Scientist: Which surface does this nanobody cover on its target, a glutathione peroxidase from an unclassified Phenylobacterium?

Target: MSEETPPALPDRLSVDPNSPYYDADVLQRNVGVRFKGQDKTNVEEYCVSEGWVRLAVGNSKDRHGNALTMKLQGPVEPYYREG

Starting binder: EVQLVESGGGLVQAGDSLRLSCTASGRLSDTYSIAWFRQAPGKEREFVSVIRWSDRLTDYADSVRGRFSISADSAKNTVYLQMNSLKPEDTAVYYCAVDLRRVIGLSYEEELYSHWGQGTQVTVSS

The predicted pose of the binder on its target:
Amino acid sequence: MSEETPPALPDRLSVDPNSPYYDADVLQRNVGVRFKGQDKTNVEEYCVSEGWVRLAVGNSKDRHGNALTMKLQGPVEPYYREG
Amino acid sequence: EVQLVESGGGLVQAGDSLRLSCTASGRLSDTYSIAWFRQAPGKEREFVSVIRWSDRLTDYADSVRGRFSISADSAKNTVYLQMNSLKPEDTAVYYCAVDLRRVIGLSYEEELYSHWGQGTQVTVSS
């Protein structure tokens, strides 16, 4: 566990370990994501500079077996949630 | 593949405590979250509490915060829900669920959960 000041939240963050934007140190913290000023709890990836979030669409898969996602454009504000 | 068995439900009086258990069969990945949901008769199933397996990060629905506590015992592959100061409105079937799809933060939405137990009844009389 880390009790020190957490790292700065990256511009882009993904839960996919195969993504270059995967960051286990950040992800193991209590990260929240606001999108268009409202908390979103189904975010798999965000990018602040490009202004989008990628949302999980439940556990559904497309016809190729890939997990369904939805990408929405808008202002993104990641933050560390208080316990 | 993963099967979940809840236990510990029952009939109690308002103000009592009760501890639910959820035991998983099979291996749990570090990326899994385990949650409790509940459904009262005639109502939608609602989030109660979640624990992230890898680091034990937890959260609770506002209606139970301060009264319920979720914990995990990895040696027993088991998650517990300690329910204190029970109220009649806590009456419900309690379901344990595990998600296999990770999101940033914690998994609050039932649609993210792929495997569910069959539920255990908790009844709180006044």

Colleague: CDR3 lies across a hydrophobic patch, target L13, V15, V31, V43 and Y46, and the polar loops nearby. CDR2 meets target L27, Q28 and N30. Numbering is sequential along each chain, not an antibody scheme. All structures and binding effects here are computed, not measured.

Scientist: The first candidate mutates the binder with D59Q and E109Y. D59 has no lasting contact, and E109 hydrogen-bonds to target T41. What happens?

Colleague: It scores far below the starting design, with no reliable placement. A bulky tyrosine may not fit beside T41, though either mutation could be responsible.

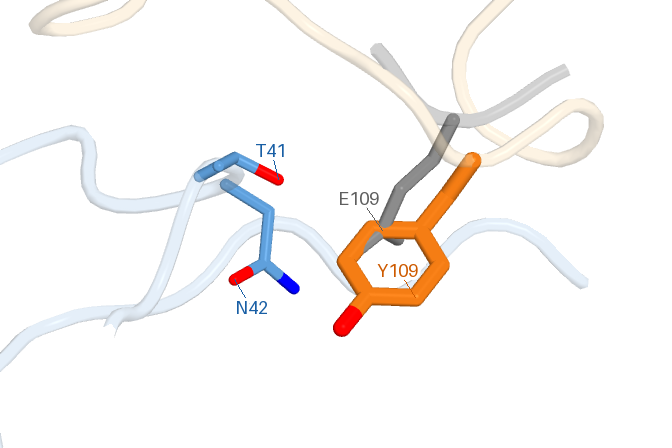
E109Y near target T41 and N42, with the old side chain gray, the new one orange and target residues blue. Throughout, dashed lines are the polar contacts of just the one model drawn; the text counts only contacts that most of the models share.

Scientist: And R52D with I104P? R52 hydrogen-bonds to the backbone of target L27 and Q28. I104 fills the hydrophobic patch and pairs backbones with target V43.

Colleague: The calculation strongly disfavors it, and the pose is uncertain. Proline lacks an amide hydrogen for backbone pairing, and aspartate cannot replace arginine as a donor.

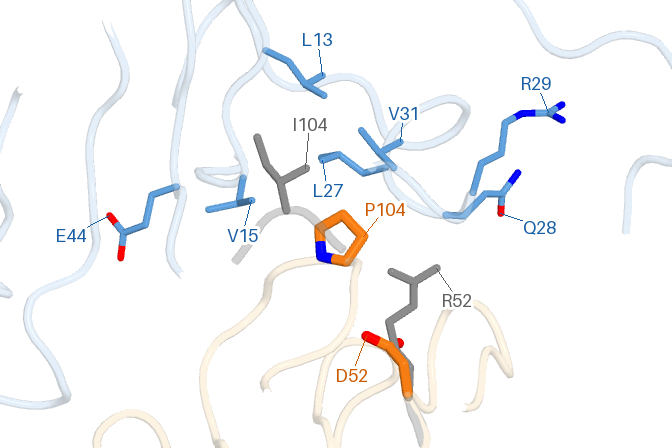
I104P and R52D overlaid on the parent's pose, near target V15, L27 and Q28.

Scientist: What about V103P and I104L? V103 rests against target N42, next to I104 in the patch.

Colleague: That ranks worse. L104 keeps most of the patch and the V43 bond, but P103 loses N42, so proline may be the costlier change.

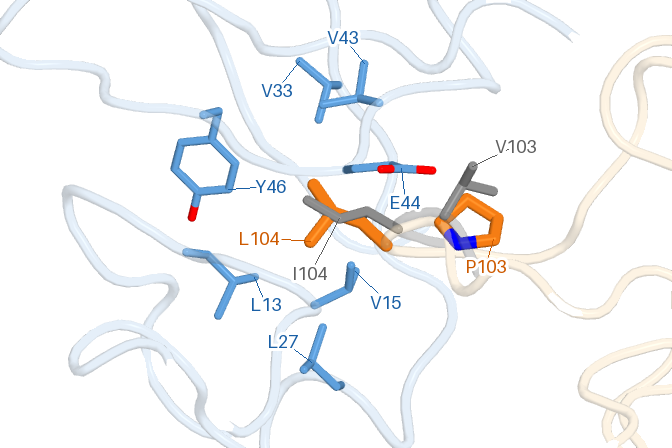
I104L and V103P near target L13, V15 and V43.

Scientist: R101D accompanies I104M in the patch. R101 forms a salt bridge with target E44 and hydrogen-bonds to the backbone of target G58 and L68. The result?

Colleague: Predicted binding is far weaker, without a dependable pose. Aspartate plausibly repels E44, which makes methionine hard to judge.

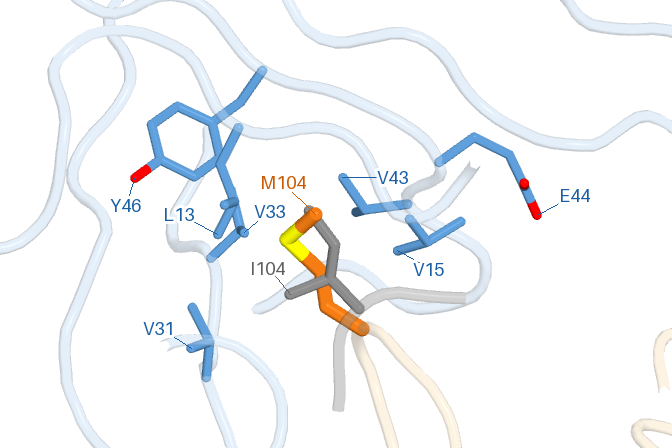
I104M near target L13, V15 and Y46.

Scientist: How about R101L and E109T, at the binder's links to target E44 and T41?

Colleague: The modelled interface deteriorates sharply, leaving no trustworthy arrangement. Leucine offers neither arginine's charge nor its hydrogen bonds, and threonine may fall short of T41.

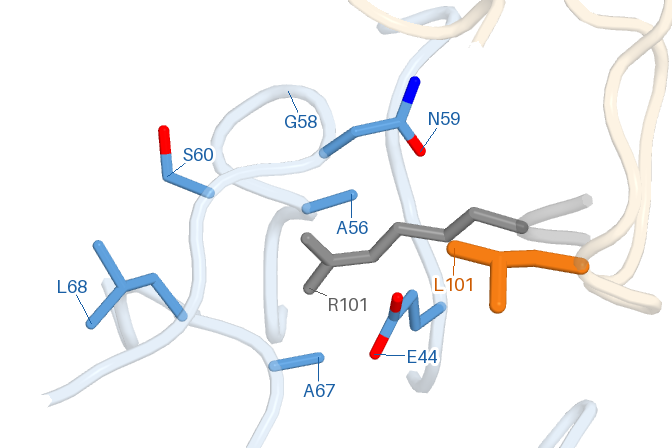
R101L overlaid on the parent's pose, near target E44, G58 and L68.

Scientist: D55N comes with I104L. D55 only grazes target Q28, while I104 occupies the patch. How does that compare?

Colleague: It ranks about level with the parent, which stays. N55 bonds to the target's L27 backbone and L104 keeps the V43 bond, but the R101 salt bridge goes. Leucine seems tolerable, though gains and losses may cancel.

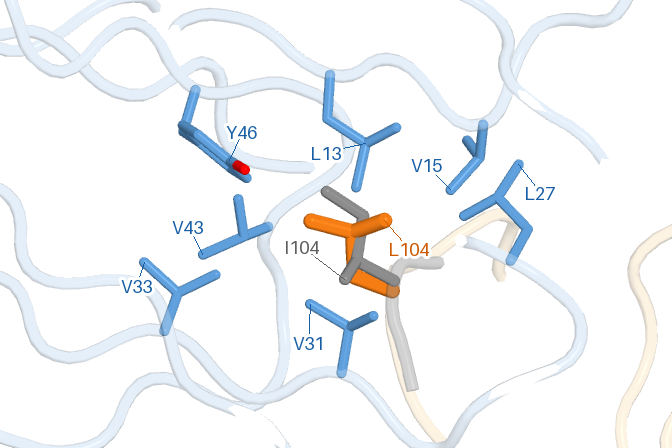
I104L near target L13, V15 and V43.

Scientist: And R101N with I104Q, replacing the salt bridge to target E44 and the isoleucine in the patch?

Colleague: It scores far below the parent and finds no convincing pose. Asparagine is short and uncharged, while glutamine presumably suits a greasy surface poorly.

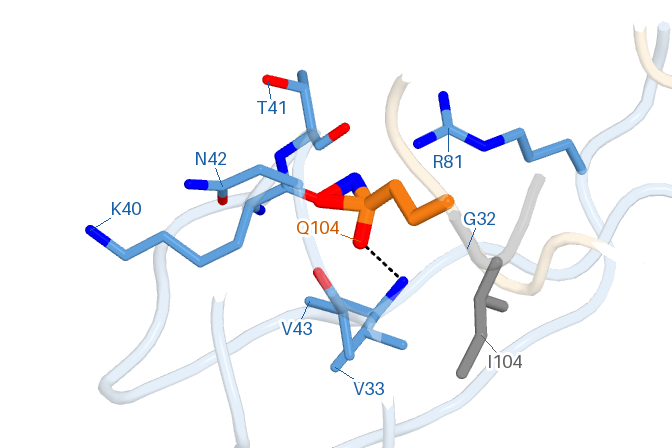
I104Q near target V33, N42 and V43.

Scientist: R52V and V103A alter the contacts with target L27, Q28 and N42. What follows?

Colleague: The pair is disfavored. A103 still touches N42, but V52 has no lasting partner and R101 loses its salt bridge. Smaller side chains may support the loops less well.

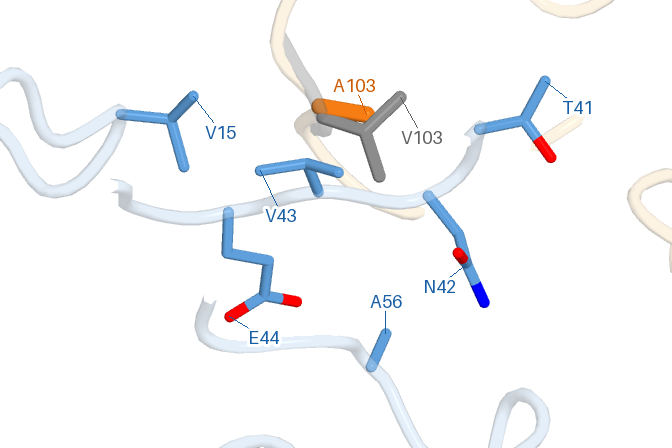
V103A near target N42 and E44.

Scientist: What of I104Y in the patch, with E109D at the hydrogen bond to target T41?

Colleague: It ranks far worse, and its placement is unreliable. The aromatic ring may be too large for the space isoleucine fills.

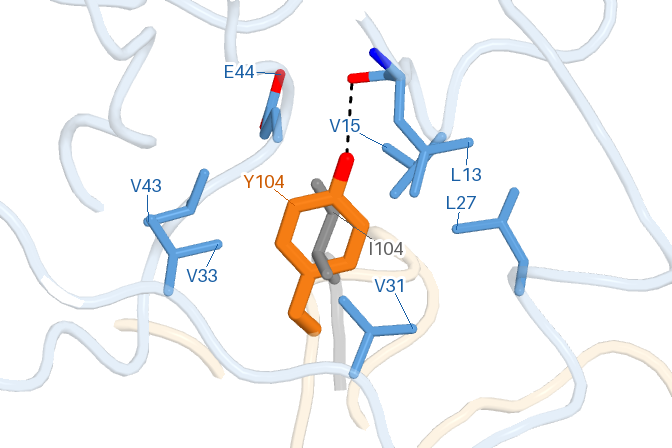
I104Y near target L13, V15 and V31.

Scientist: And V103I with E109D, at the contacts with target N42 and T41?

Colleague: This candidate scores above the parent and replaces it. Both contacts persist, and binder Y108 gains a hydrogen bond to target N30 and contact with target R81. The loop perhaps settles more snugly. Since aspartate is acceptable here, tyrosine looks responsible for the previous result.

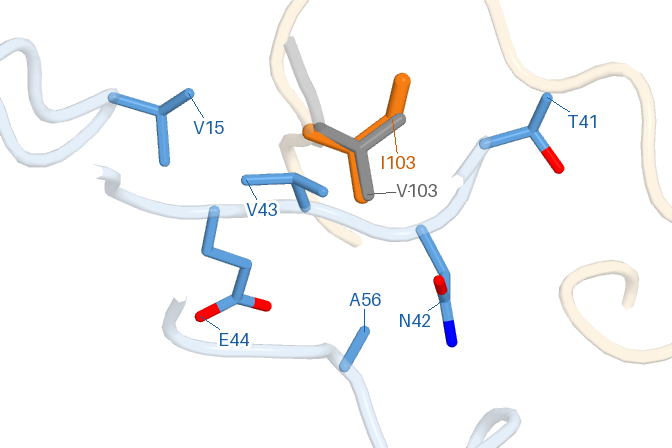
V103I near target N42 and V43.

Scientist: On that parent, what do D55N and L100E do? D55 brushes target Q28, and L100 has no lasting contact.

Colleague: The modelled interface improves, and both carry forward. N55 bonds to the Q28 backbone, and binder L106 gains a backbone bond to target N30. Asparagine can donate a hydrogen bond where aspartate cannot, but E100, though it has no steady partner, may contribute too.

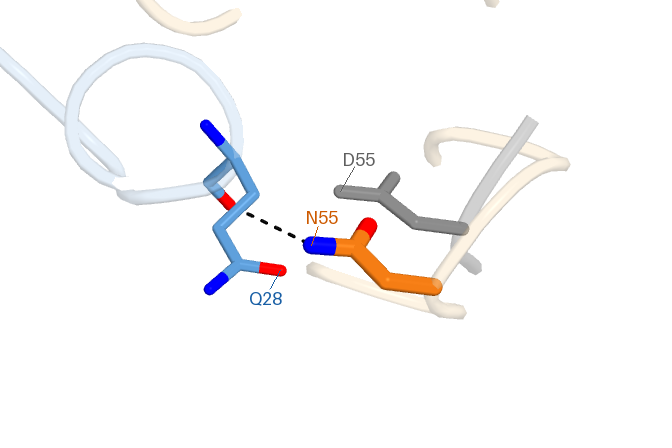
D55N beside target Q28.

Scientist: Now Y108T and E111V. Y108 touches target N30, T41 and R81, and E111 pairs backbones with target N59. How do they fare?

Colleague: The candidate is predicted to bind far more weakly. Both new residues merely skim the target, and binder L106 and D109 lose their hydrogen bonds. The tyrosine may brace this part of the loop.

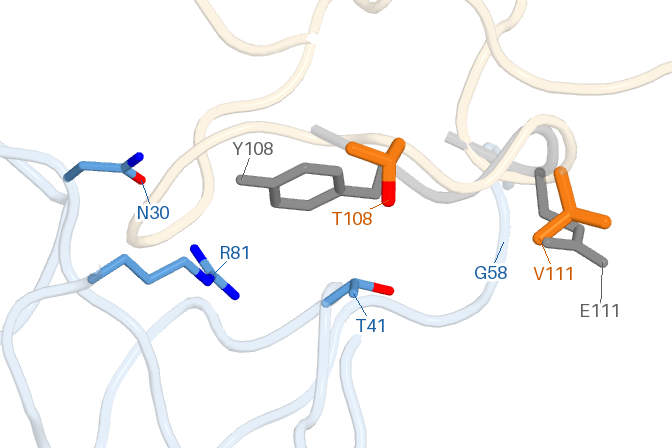
Y108T and E111V near target N30, T41, G58 and R81.

Scientist: And L106R with Y108L? L106 lies against target N30, which Y108 also hydrogen-bonds.

Colleague: It ranks far worse. R106 bonds to N30 and binder D59 gains a salt bridge with target R81, but L108 retains only T41. Losing tyrosine's reach and hydroxyl could explain both candidates mutated there, though neither isolates it.

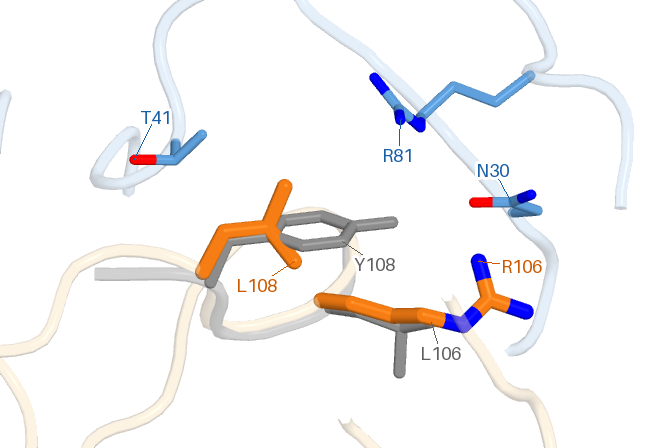
L106R and Y108L near target N30, T41 and R81.

Scientist: What about I104W in the patch, plus G105M? G105 lightly touches target R29, N30 and V31.

Colleague: The calculation strongly disfavors them and settles on no pose. Added bulk at adjacent positions probably crowds the loop off the surface.

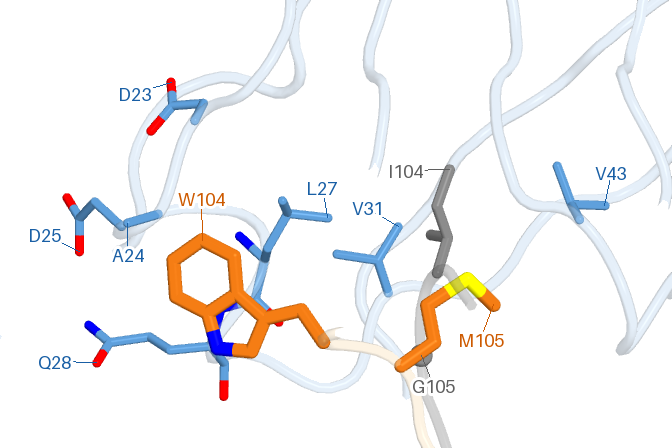
I104W and G105M overlaid on the parent's pose, near target L27, V31 and V43.

Scientist: Then T58A and D99S, where neither binder residue has a lasting target contact?

Colleague: The candidate is predicted to bind more tightly and becomes the parent. Neither new residue engages the target, so contacts don't explain the gain.

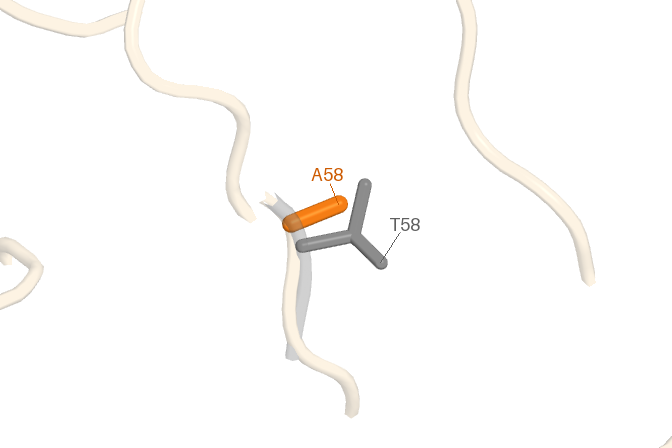
T58A, with no target residue close enough to draw.

Scientist: How do I104G and S114H fare? I104 sits in the patch, and S114 leans on target N59.

Colleague: They score far below the parent, with the pose in doubt. Glycine would leave the patch unfilled, and histidine's share is unknown.

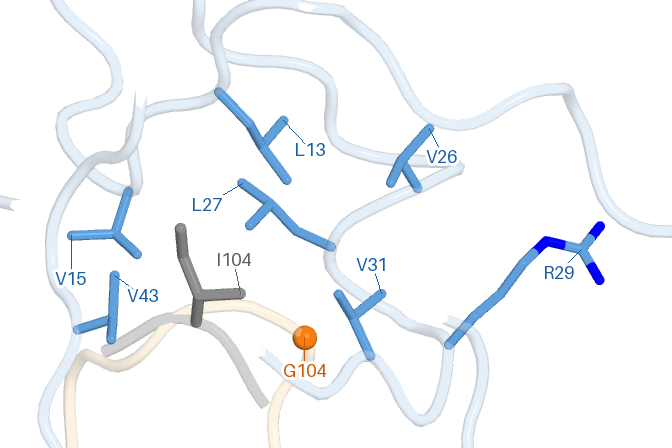
I104G near target L13, V15 and V43.

Scientist: And I104E in the patch with L112A, where leucine grazes target T41, N42 and the loop around G58?

Colleague: The modelled interface deteriorates severely, with no credible pose. Burying a negative charge among hydrophobic residues, close to target E44, is the likely cost.

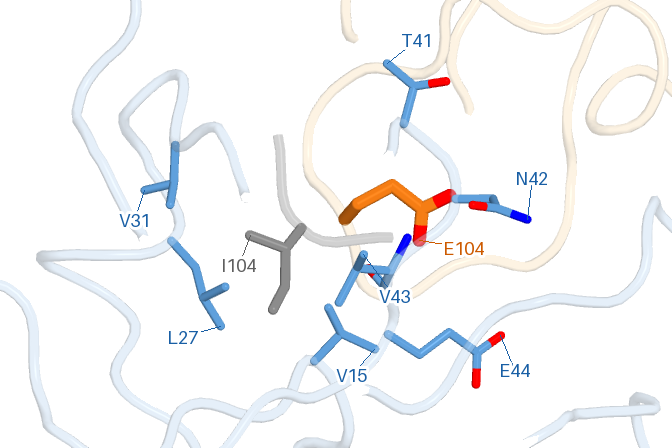
I104E overlaid on the parent's pose, near target V15, V43 and E44.

Scientist: Which design is best overall?

Colleague: The one carrying D55N, T58A, D99S, L100E, V103I and E109D. It ranks far better than the start, and its predicted interface is confident.

Final binder: EVQLVESGGGLVQAGDSLRLSCTASGRLSDTYSIAWFRQAPGKEREFVSVIRWSNRLADYADSVRGRFSISADSAKNTVYLQMNSLKPEDTAVYYCAVSERRIIGLSYDEELYSHWGQGTQVTVSS

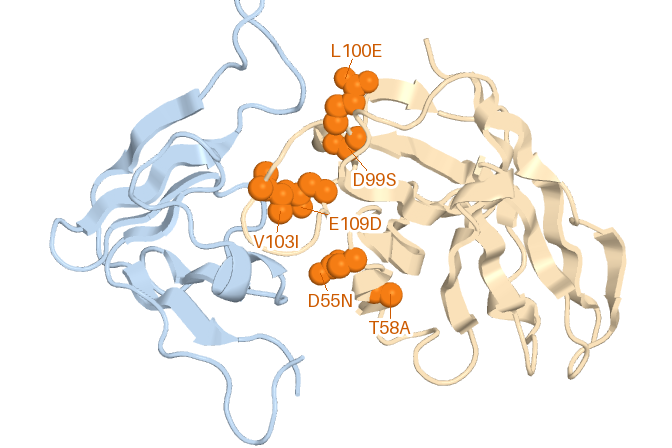
The final complex, target pale blue and binder pale orange, with side chains that differ from the start as orange spheres.

Scientist: So what does this target want from a binder?

Colleague: The predictions favor a medium-sized aliphatic residue at binder position 104, isoleucine or possibly leucine, filling the patch and pairing backbones with target V43. Around it they favor R101 against target E44, Y108 spanning target N30, T41 and R81, and donors at binder 52 and 55 for the target's L27 and Q28 backbone. Binder I103 and D109 suit target N42 and T41, while the backbone at binder 111 and 113 holds target N59.

Mutations come in pairs, so individual blame is tentative. Still, the calculations argue against proline at binder 103 or 104, against aromatic, polar or glycine residues at 104, and against giving up R52, R101 or Y108.